The target is an NAD(P)-binding domain-containing protein from Rozella allomycis, and the sequence used here may be just one domain of it. A nanobody is modelled against a site made of strands, helices and loops, where hydrophobic side chains lie among charged ones.

Target sequence: MKTNGLIVNISSLSGIYPFKGAPVYSASKAGIVSFTRALGDYAKKNGIRIACLCPSFAETKLLKGVDKRLYEKYLIPISYVIKALEIALDDRSINGVCLRITPEFKIDVYPKSKL

Starting nanobody: QVQLQESGGGLVQAGGSLRLSCAASGNIFRILTMGWYRQAPGKERELVASIIGNDLTNYADSVKGRFTISRDNAKNTVYLQMNSLKPEDTAVYYCAATPLFRSSGSYGDVYSYEYWGQGTQVTVSS

In silico complex, binder last:
């Protein structure tokens, strides 16, 4: 019997498009992106889905003390991250991919890896 | 391909209202996000408003409380109701749309909407 479970990993746009100011952070987030994209077929075979959210900057404690002018045009509301999660839950074709949540207030898919 | 057709632009006095419409046609099955950009002469194009599905909206600070974006998914049409217009709202207004799964440029510019209309002029006289 297959389940209807969904694993949602939290990454960042910096995991796809590295942020020069935080190379270690970008590398760690790239690992999450790669892991998610590599596991899509295995997850499907086992009756589950795996997806990744790759948001732009959100107002958080991680940005406390950072000059606001460096990130403010890239800020997105948390409600957009929640919307991306809802999309991943509702659209069963979402598997082995990342949802990008961008400063232009749109959500789209970053494709899964090809073997 | 998706084609976007804007309408409703024109000349209006300050304090007036206009309603822009943008109809999407073609391979529209997966259009998730629609939005309005504007570009005044000598300025960069800026996002005015966006809507995801029928319900999650965002507005530029300069238009909050005056402009309302809405969408009729049955007609694949997005609207921009512009009230209390000011001369600084004068610009070419562009409709933009992007699907959840981009048809081309899946490996391209992450920040750009995939489809754009030709633009409609809005002129607000003082």

The structures and binding effects are all model predictions, so experiments might show something different. Numbering runs sequentially along each chain, without an antibody scheme. Each mutant is made from, and compared with, the best design so far, called the parent sequence.

## Mutant 1: Arg102Ala

Arg102, in the binder's CDR3, forms a salt bridge with target Asp108 while sitting near the like charges of target Arg100 and Lys106. With alanine here, the nanobody is predicted to bind far worse. It has no reliable placement on the target, suggesting that the salt bridge and packing outweigh any repulsion.

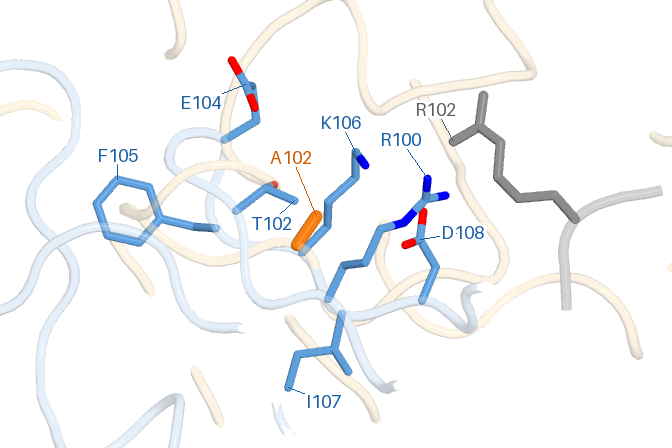
Arg102Ala overlaid on the parent's pose, with the old side chain gray, the new one orange, and target residues including Arg100, Lys106 and Asp108 blue. Each close-up shows one of several predicted models, with close polar atoms joined by dashes; only those that persist from model to model count as bonds in the text.

## Mutant 2: Thr98Ser + Val110Ala

Both substitutions shorten CDR3 side chains. Thr98 rests on target Lys106, while Val110 touches target Tyr17 and Arg100 and makes a backbone hydrogen bond to Lys106. The pair ranks better and becomes the parent sequence.

Ser98 only grazes the target, and Ala110 keeps the contacts valine made. Binder Tyr107 gains contact with target Tyr110, and binder Tyr111 with target Leu13, while binder Phe101 leaves target Ile94. Less bulk may let the loop settle differently, though neither substitution can be credited alone.

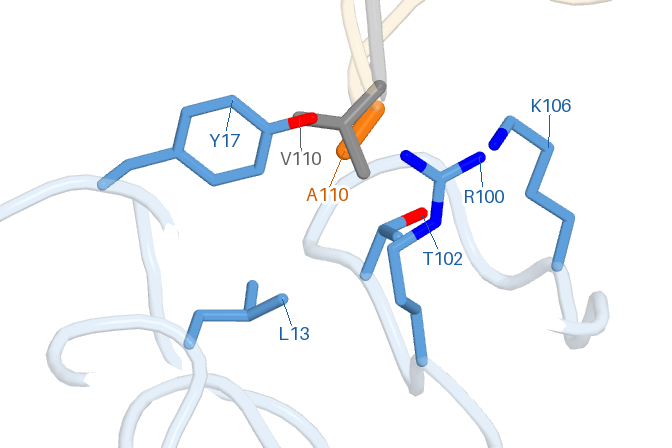
Val110Ala with target Leu13, Tyr17, Arg100 and Lys106.

## Mutant 3: Leu56Gln

Leu56 in CDR2 lies against Ser79, Tyr80 and Lys83 on a target helix. The glutamine mutant ranks far lower, and its binding position is uncertain. A polar amide is probably a poor replacement for leucine against the tyrosine ring and the hydrocarbon part of the lysine.

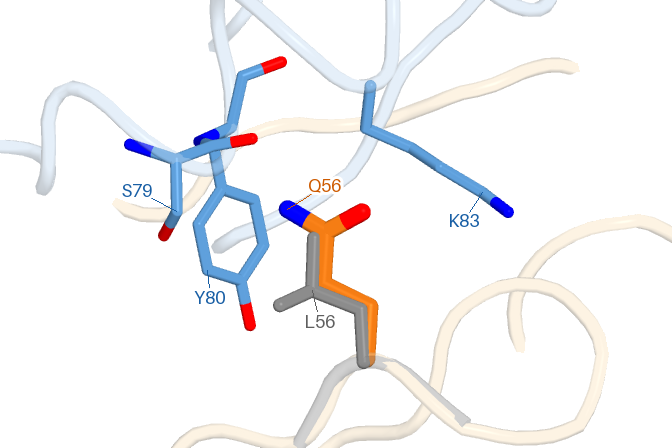
Leu56Gln overlaid on the parent's pose, beside target Ser79, Tyr80 and Lys83.

## Mutant 4: Thr33Glu

Thr33 in CDR1 leans on target Lys106, so this substitution puts an acid near a positive charge. The result is a much poorer predicted binder. No dependable complex emerges to show a salt bridge, and glutamate may be too long or too costly to bury here.

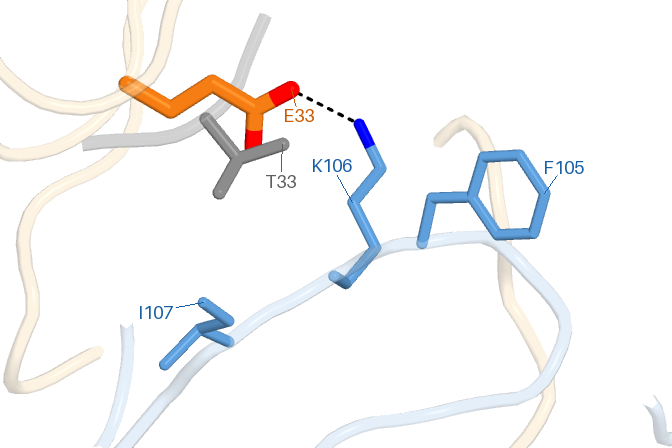
Thr33Glu near target Phe105, Lys106 and Ile107.

## Mutant 5: Tyr111Asp

The CDR3 residue Tyr111 covers target Leu13, Pro103 and Glu104. Aspartate in its place ranks far worse, with no convincing docked arrangement. Losing the ring's broad surface is a likely cause, perhaps compounded by repulsion from Glu104.

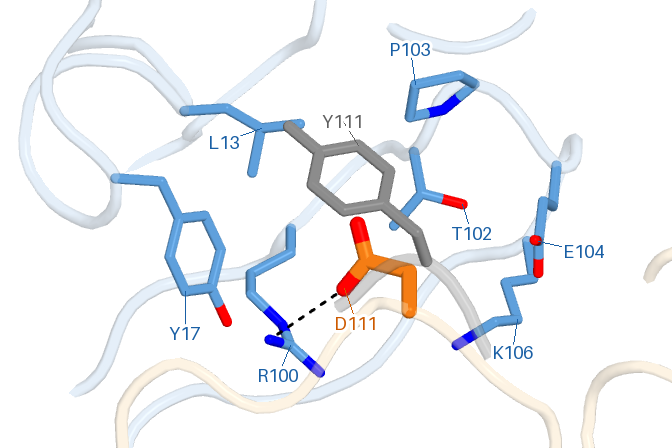
Tyr111Asp with target residues including Leu13, Pro103 and Glu104.

## Mutant 6: Asn54Lys + Phe101Arg

Asn54 in CDR2 has no consistent target contact, while Phe101 in CDR3 sits against target Val109. With both made positive, the nanobody is predicted to bind much worse and cannot be placed with confidence. Arginine may suit the hydrophobic valine poorly, but the new lysine could also contribute.

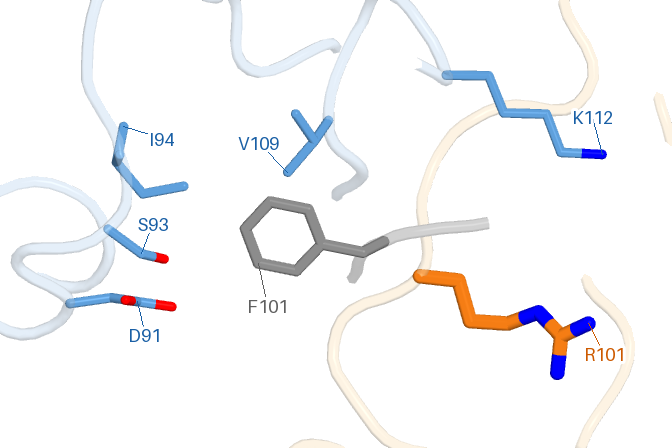
Phe101Arg among target Asp91, Ser93, Ile94, Val109 and Lys112.

## Mutant 7: Tyr111Glu

Binder Tyr111, which touches target Leu13, Pro103 and Glu104, now becomes an acid with more reach than aspartate. This mutant ranks far below the parent sequence.

Glu111 only brushes target Pro103, Glu104 and Lys106. Hydrogen bonds appear elsewhere, but binder Leu47, Leu56 and Leu100 lose their packing against target Glu104, Ser79 and Ile107, respectively. Both acids tried here point to a patch that prefers an uncharged ring.

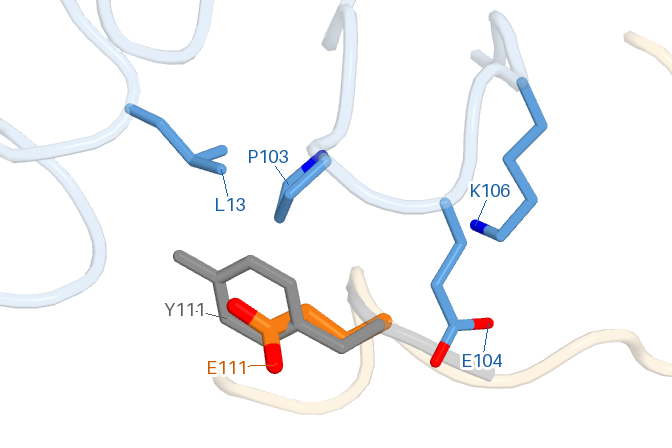
Tyr111Glu beside target Leu13, Pro103, Glu104 and Lys106.

## Mutant 8: Phe101Arg + Ala110Pro

In CDR3, Phe101 contacts target Val109, and Ala110 touches target Tyr17 and Arg100 while making a backbone hydrogen bond to Lys106. Changing both gives a far poorer predicted binder with no trustworthy pose. Proline restricts the backbone and lacks an amide hydrogen, so it may disturb the loop, but its effect cannot be separated from the arginine's.

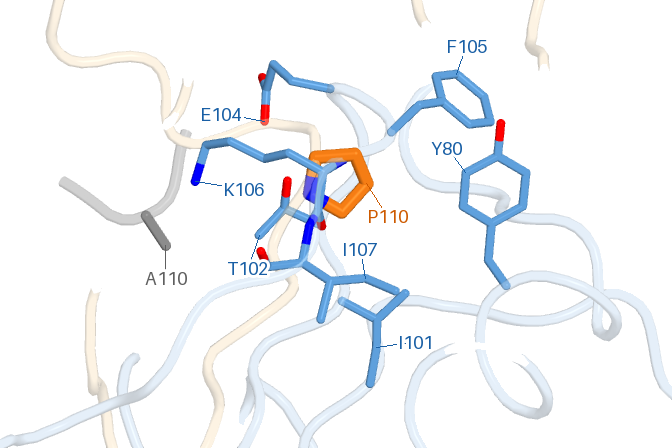
Ala110Pro overlaid on the parent's pose, with target residues including Thr102, Glu104 and Lys106.

## Mutant 9: Asn58Asp + Tyr113Trp

Asn58 in CDR2 rests against target Phe105. Tyr113 in CDR3 lies on target Glu104 and Lys106 and hydrogen bonds to the Glu104 backbone. Together the substitutions rank much lower.

Both new residues keep their packing partners, with Asp58 hydrogen bonding to target Tyr80 and Trp113 to Glu104. Other packing shifts, and binder Ala110 loses its backbone hydrogen bond to target Lys106. This mix of gains and losses does not clearly explain so large a drop.

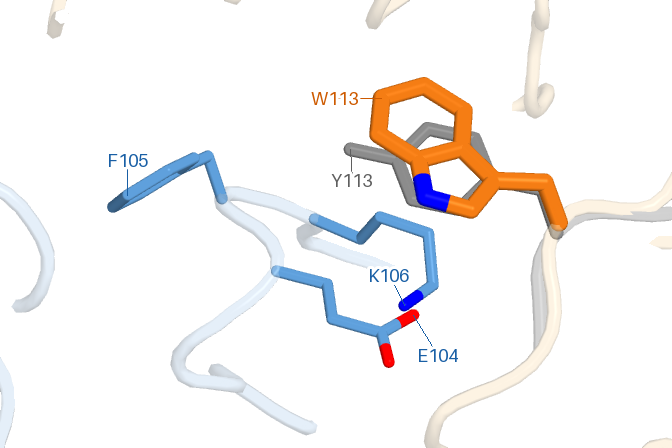
Tyr113Trp with target Glu104, Phe105 and Lys106.

## Mutant 10: Phe101Tyr

This substitution adds a hydroxyl to the CDR3 ring that contacts target Val109. The mutant is predicted to bind better, and Tyr101 joins Ser98 and Ala110 in the parent sequence.

The ring stays against Val109, and the residue now hydrogen bonds to Asp91 and Ser93 in a target loop. The gain probably comes from reaching these polar partners without giving up hydrophobic contact.

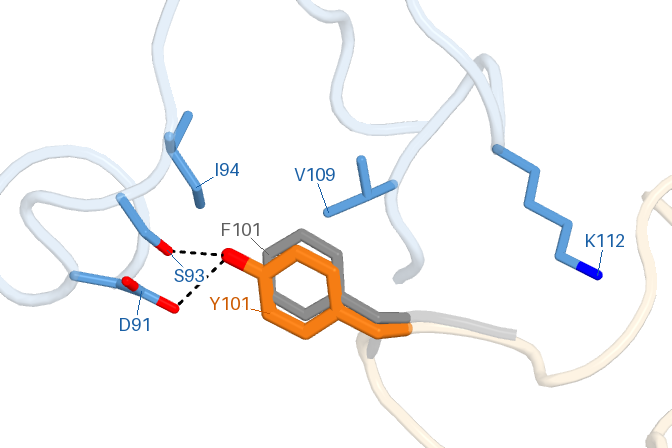
Phe101Tyr among target Asp91, Ser93, Ile94, Val109 and Lys112.

## Mutant 11: Thr33Phe + Tyr111Ile

Binder Thr33 touches target Lys106, and in the current parent sequence Tyr111 meets target Tyr17 as well as Leu13, Pro103 and Glu104. The double mutant ranks far worse, leaving its contacts uncertain. Phenylalanine may crowd position 33, isoleucine may cover too little of the tyrosine's patch, or both.

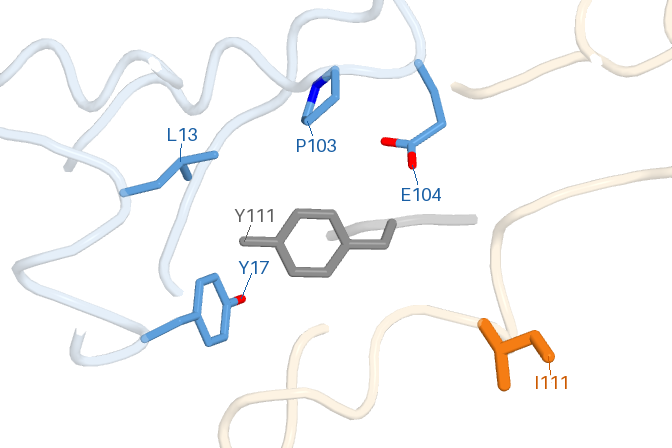
Tyr111Ile overlaid on the parent's pose, with target Leu13, Tyr17, Pro103 and Glu104.

## Mutant 12: Ile52Asp + Leu56Trp

These CDR2 residues share a surface: Ile52 contacts target Tyr80, Lys83 and Ile107, and Leu56 contacts target Ser79, Tyr80 and Lys83. Predicted binding is much worse after the change, and no well-defined complex results. Burying a charge and fitting a bulky ring against the helix are both plausible costs.

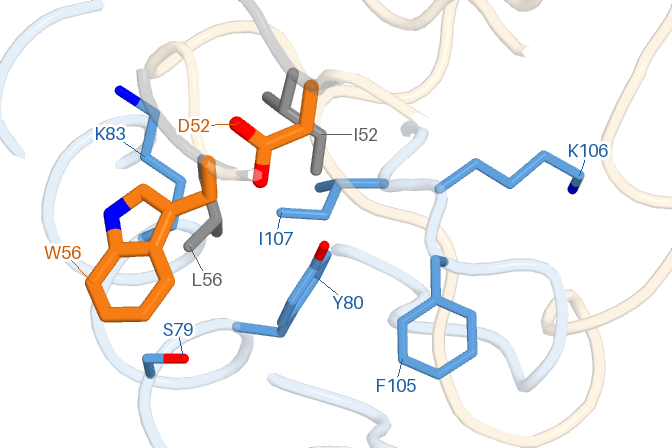
Ile52Asp + Leu56Trp overlaid on the parent's pose, near target Ser79, Tyr80, Lys83 and Ile107.

## Mutant 13: Arg102His + Ser112Asp

Within CDR3, Arg102 pairs with target Asp108, while Ser112 only skims target Lys106. This combination ranks far lower.

Asp112 makes a backbone hydrogen bond to Lys106, but His102 has no salt bridge and just grazes target Lys112. Binder Tyr101 loses its hydrogen bond to target Asp91, and binder Leu47 and Leu100 lose some packing. As with Arg102Ala, the missing salt bridge is a likely contributor.

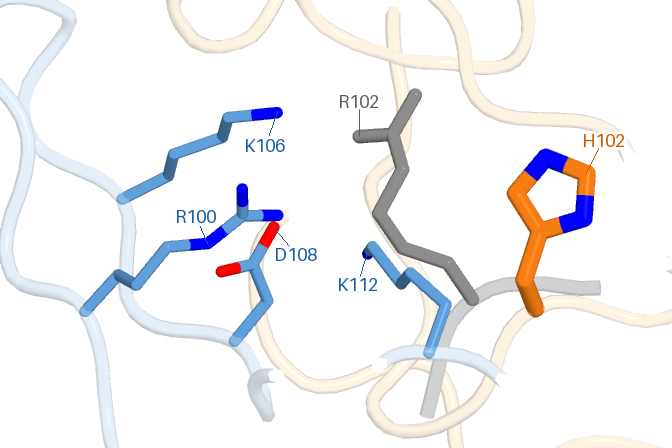
Arg102His with target Arg100, Lys106, Asp108 and Lys112.

## Mutant 14: Ile52Val + Tyr113Arg

Binder Ile52 sits against target Tyr80, Lys83 and Ile107, while binder Tyr113 lies along target Glu104 and Lys106, hydrogen bonding to the Glu104 backbone. The mutant is a much poorer predicted binder, without a reliable pose. Arginine may be repelled by Lys106, although even the small trim to valine could matter.

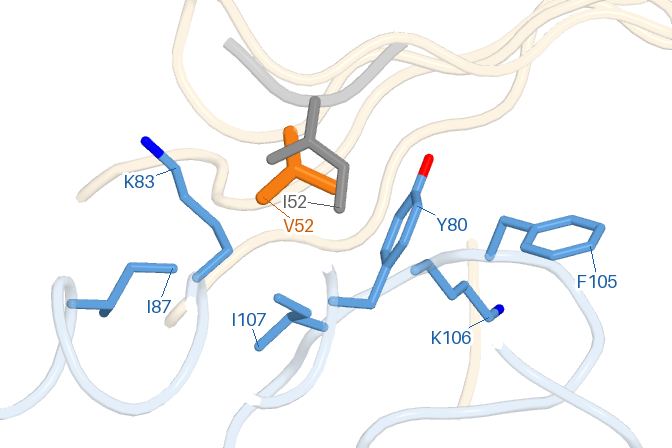
Ile52Val near target Tyr80, Lys83, Ile87 and Ile107.

## Mutant 15: Leu56Tyr + Tyr111Leu

Two binder positions trade side chains: Leu56, against target Ser79, Tyr80 and Lys83, and Tyr111, against target Leu13, Tyr17, Pro103 and Glu104. The exchange ranks far worse and leaves the binding mode unresolved. Both positions remain largely hydrophobic, which suggests that shape matters for at least one of them.

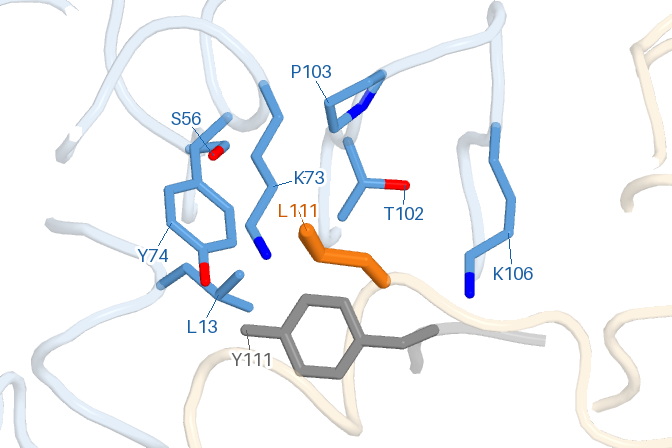
Tyr111Leu with target residues including Leu13, Tyr74, Pro103 and Lys106.

## What this target wants from a binder

The best design overall carries Thr98Ser + Val110Ala + Phe101Tyr. It ranks higher than the starting nanobody, and its interface is predicted with moderate confidence.

Final nanobody: QVQLQESGGGLVQAGGSLRLSCAASGNIFRILTMGWYRQAPGKERELVASIIGNDLTNYADSVKGRFTISRDNAKNTVYLQMNSLKPEDTAVYYCAASPLYRSSGSYGDAYSYEYWGQGTQVTVSS

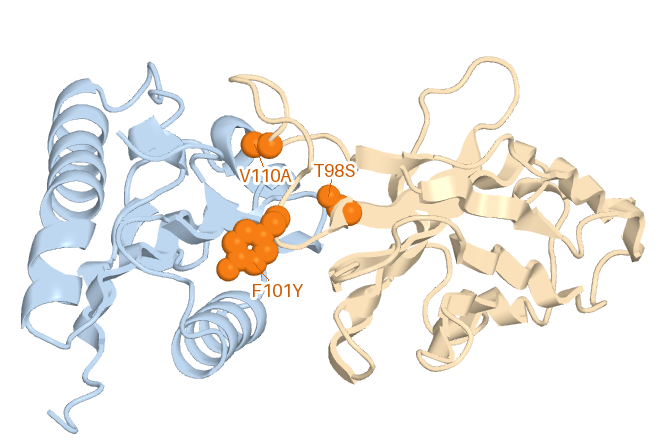
The final complex, with the target pale blue, the binder pale orange, and side chains that differ from the start as orange spheres.

CDR3 carries much of the modelled interface. The predictions favor tyrosine at binder position 101, reaching from target Val109 to Asp91 and Ser93, arginine at 102 for target Asp108, and tyrosine at 111 over target Leu13, Tyr17, Pro103 and Glu104. They also favor the small Ser98 and Ala110 as a pair. Binder Leu100 adds hydrophobic packing and a backbone hydrogen bond to target Val109, while binder Arg30, Asp55 and Asp109 form salt bridges with target Asp91, Lys83 and Arg100, respectively, though no mutant tests these positions.

Outside CDR3, the predictions favor leucine at binder position 56 against the target helix and compact threonine at 33. Binder Ile52, Asn58 and Tyr113 also look worth keeping, on the weaker evidence of double mutants.

The predictions argue against acids at binder positions 33 and 111, glutamine at 56 and removing the arginine at 102. Every mutant that introduces a charged side chain ranks much lower, even with an opposite charge nearby. What they favor is modest change that keeps the main packing and salt bridges while reaching nearby hydrogen bond partners.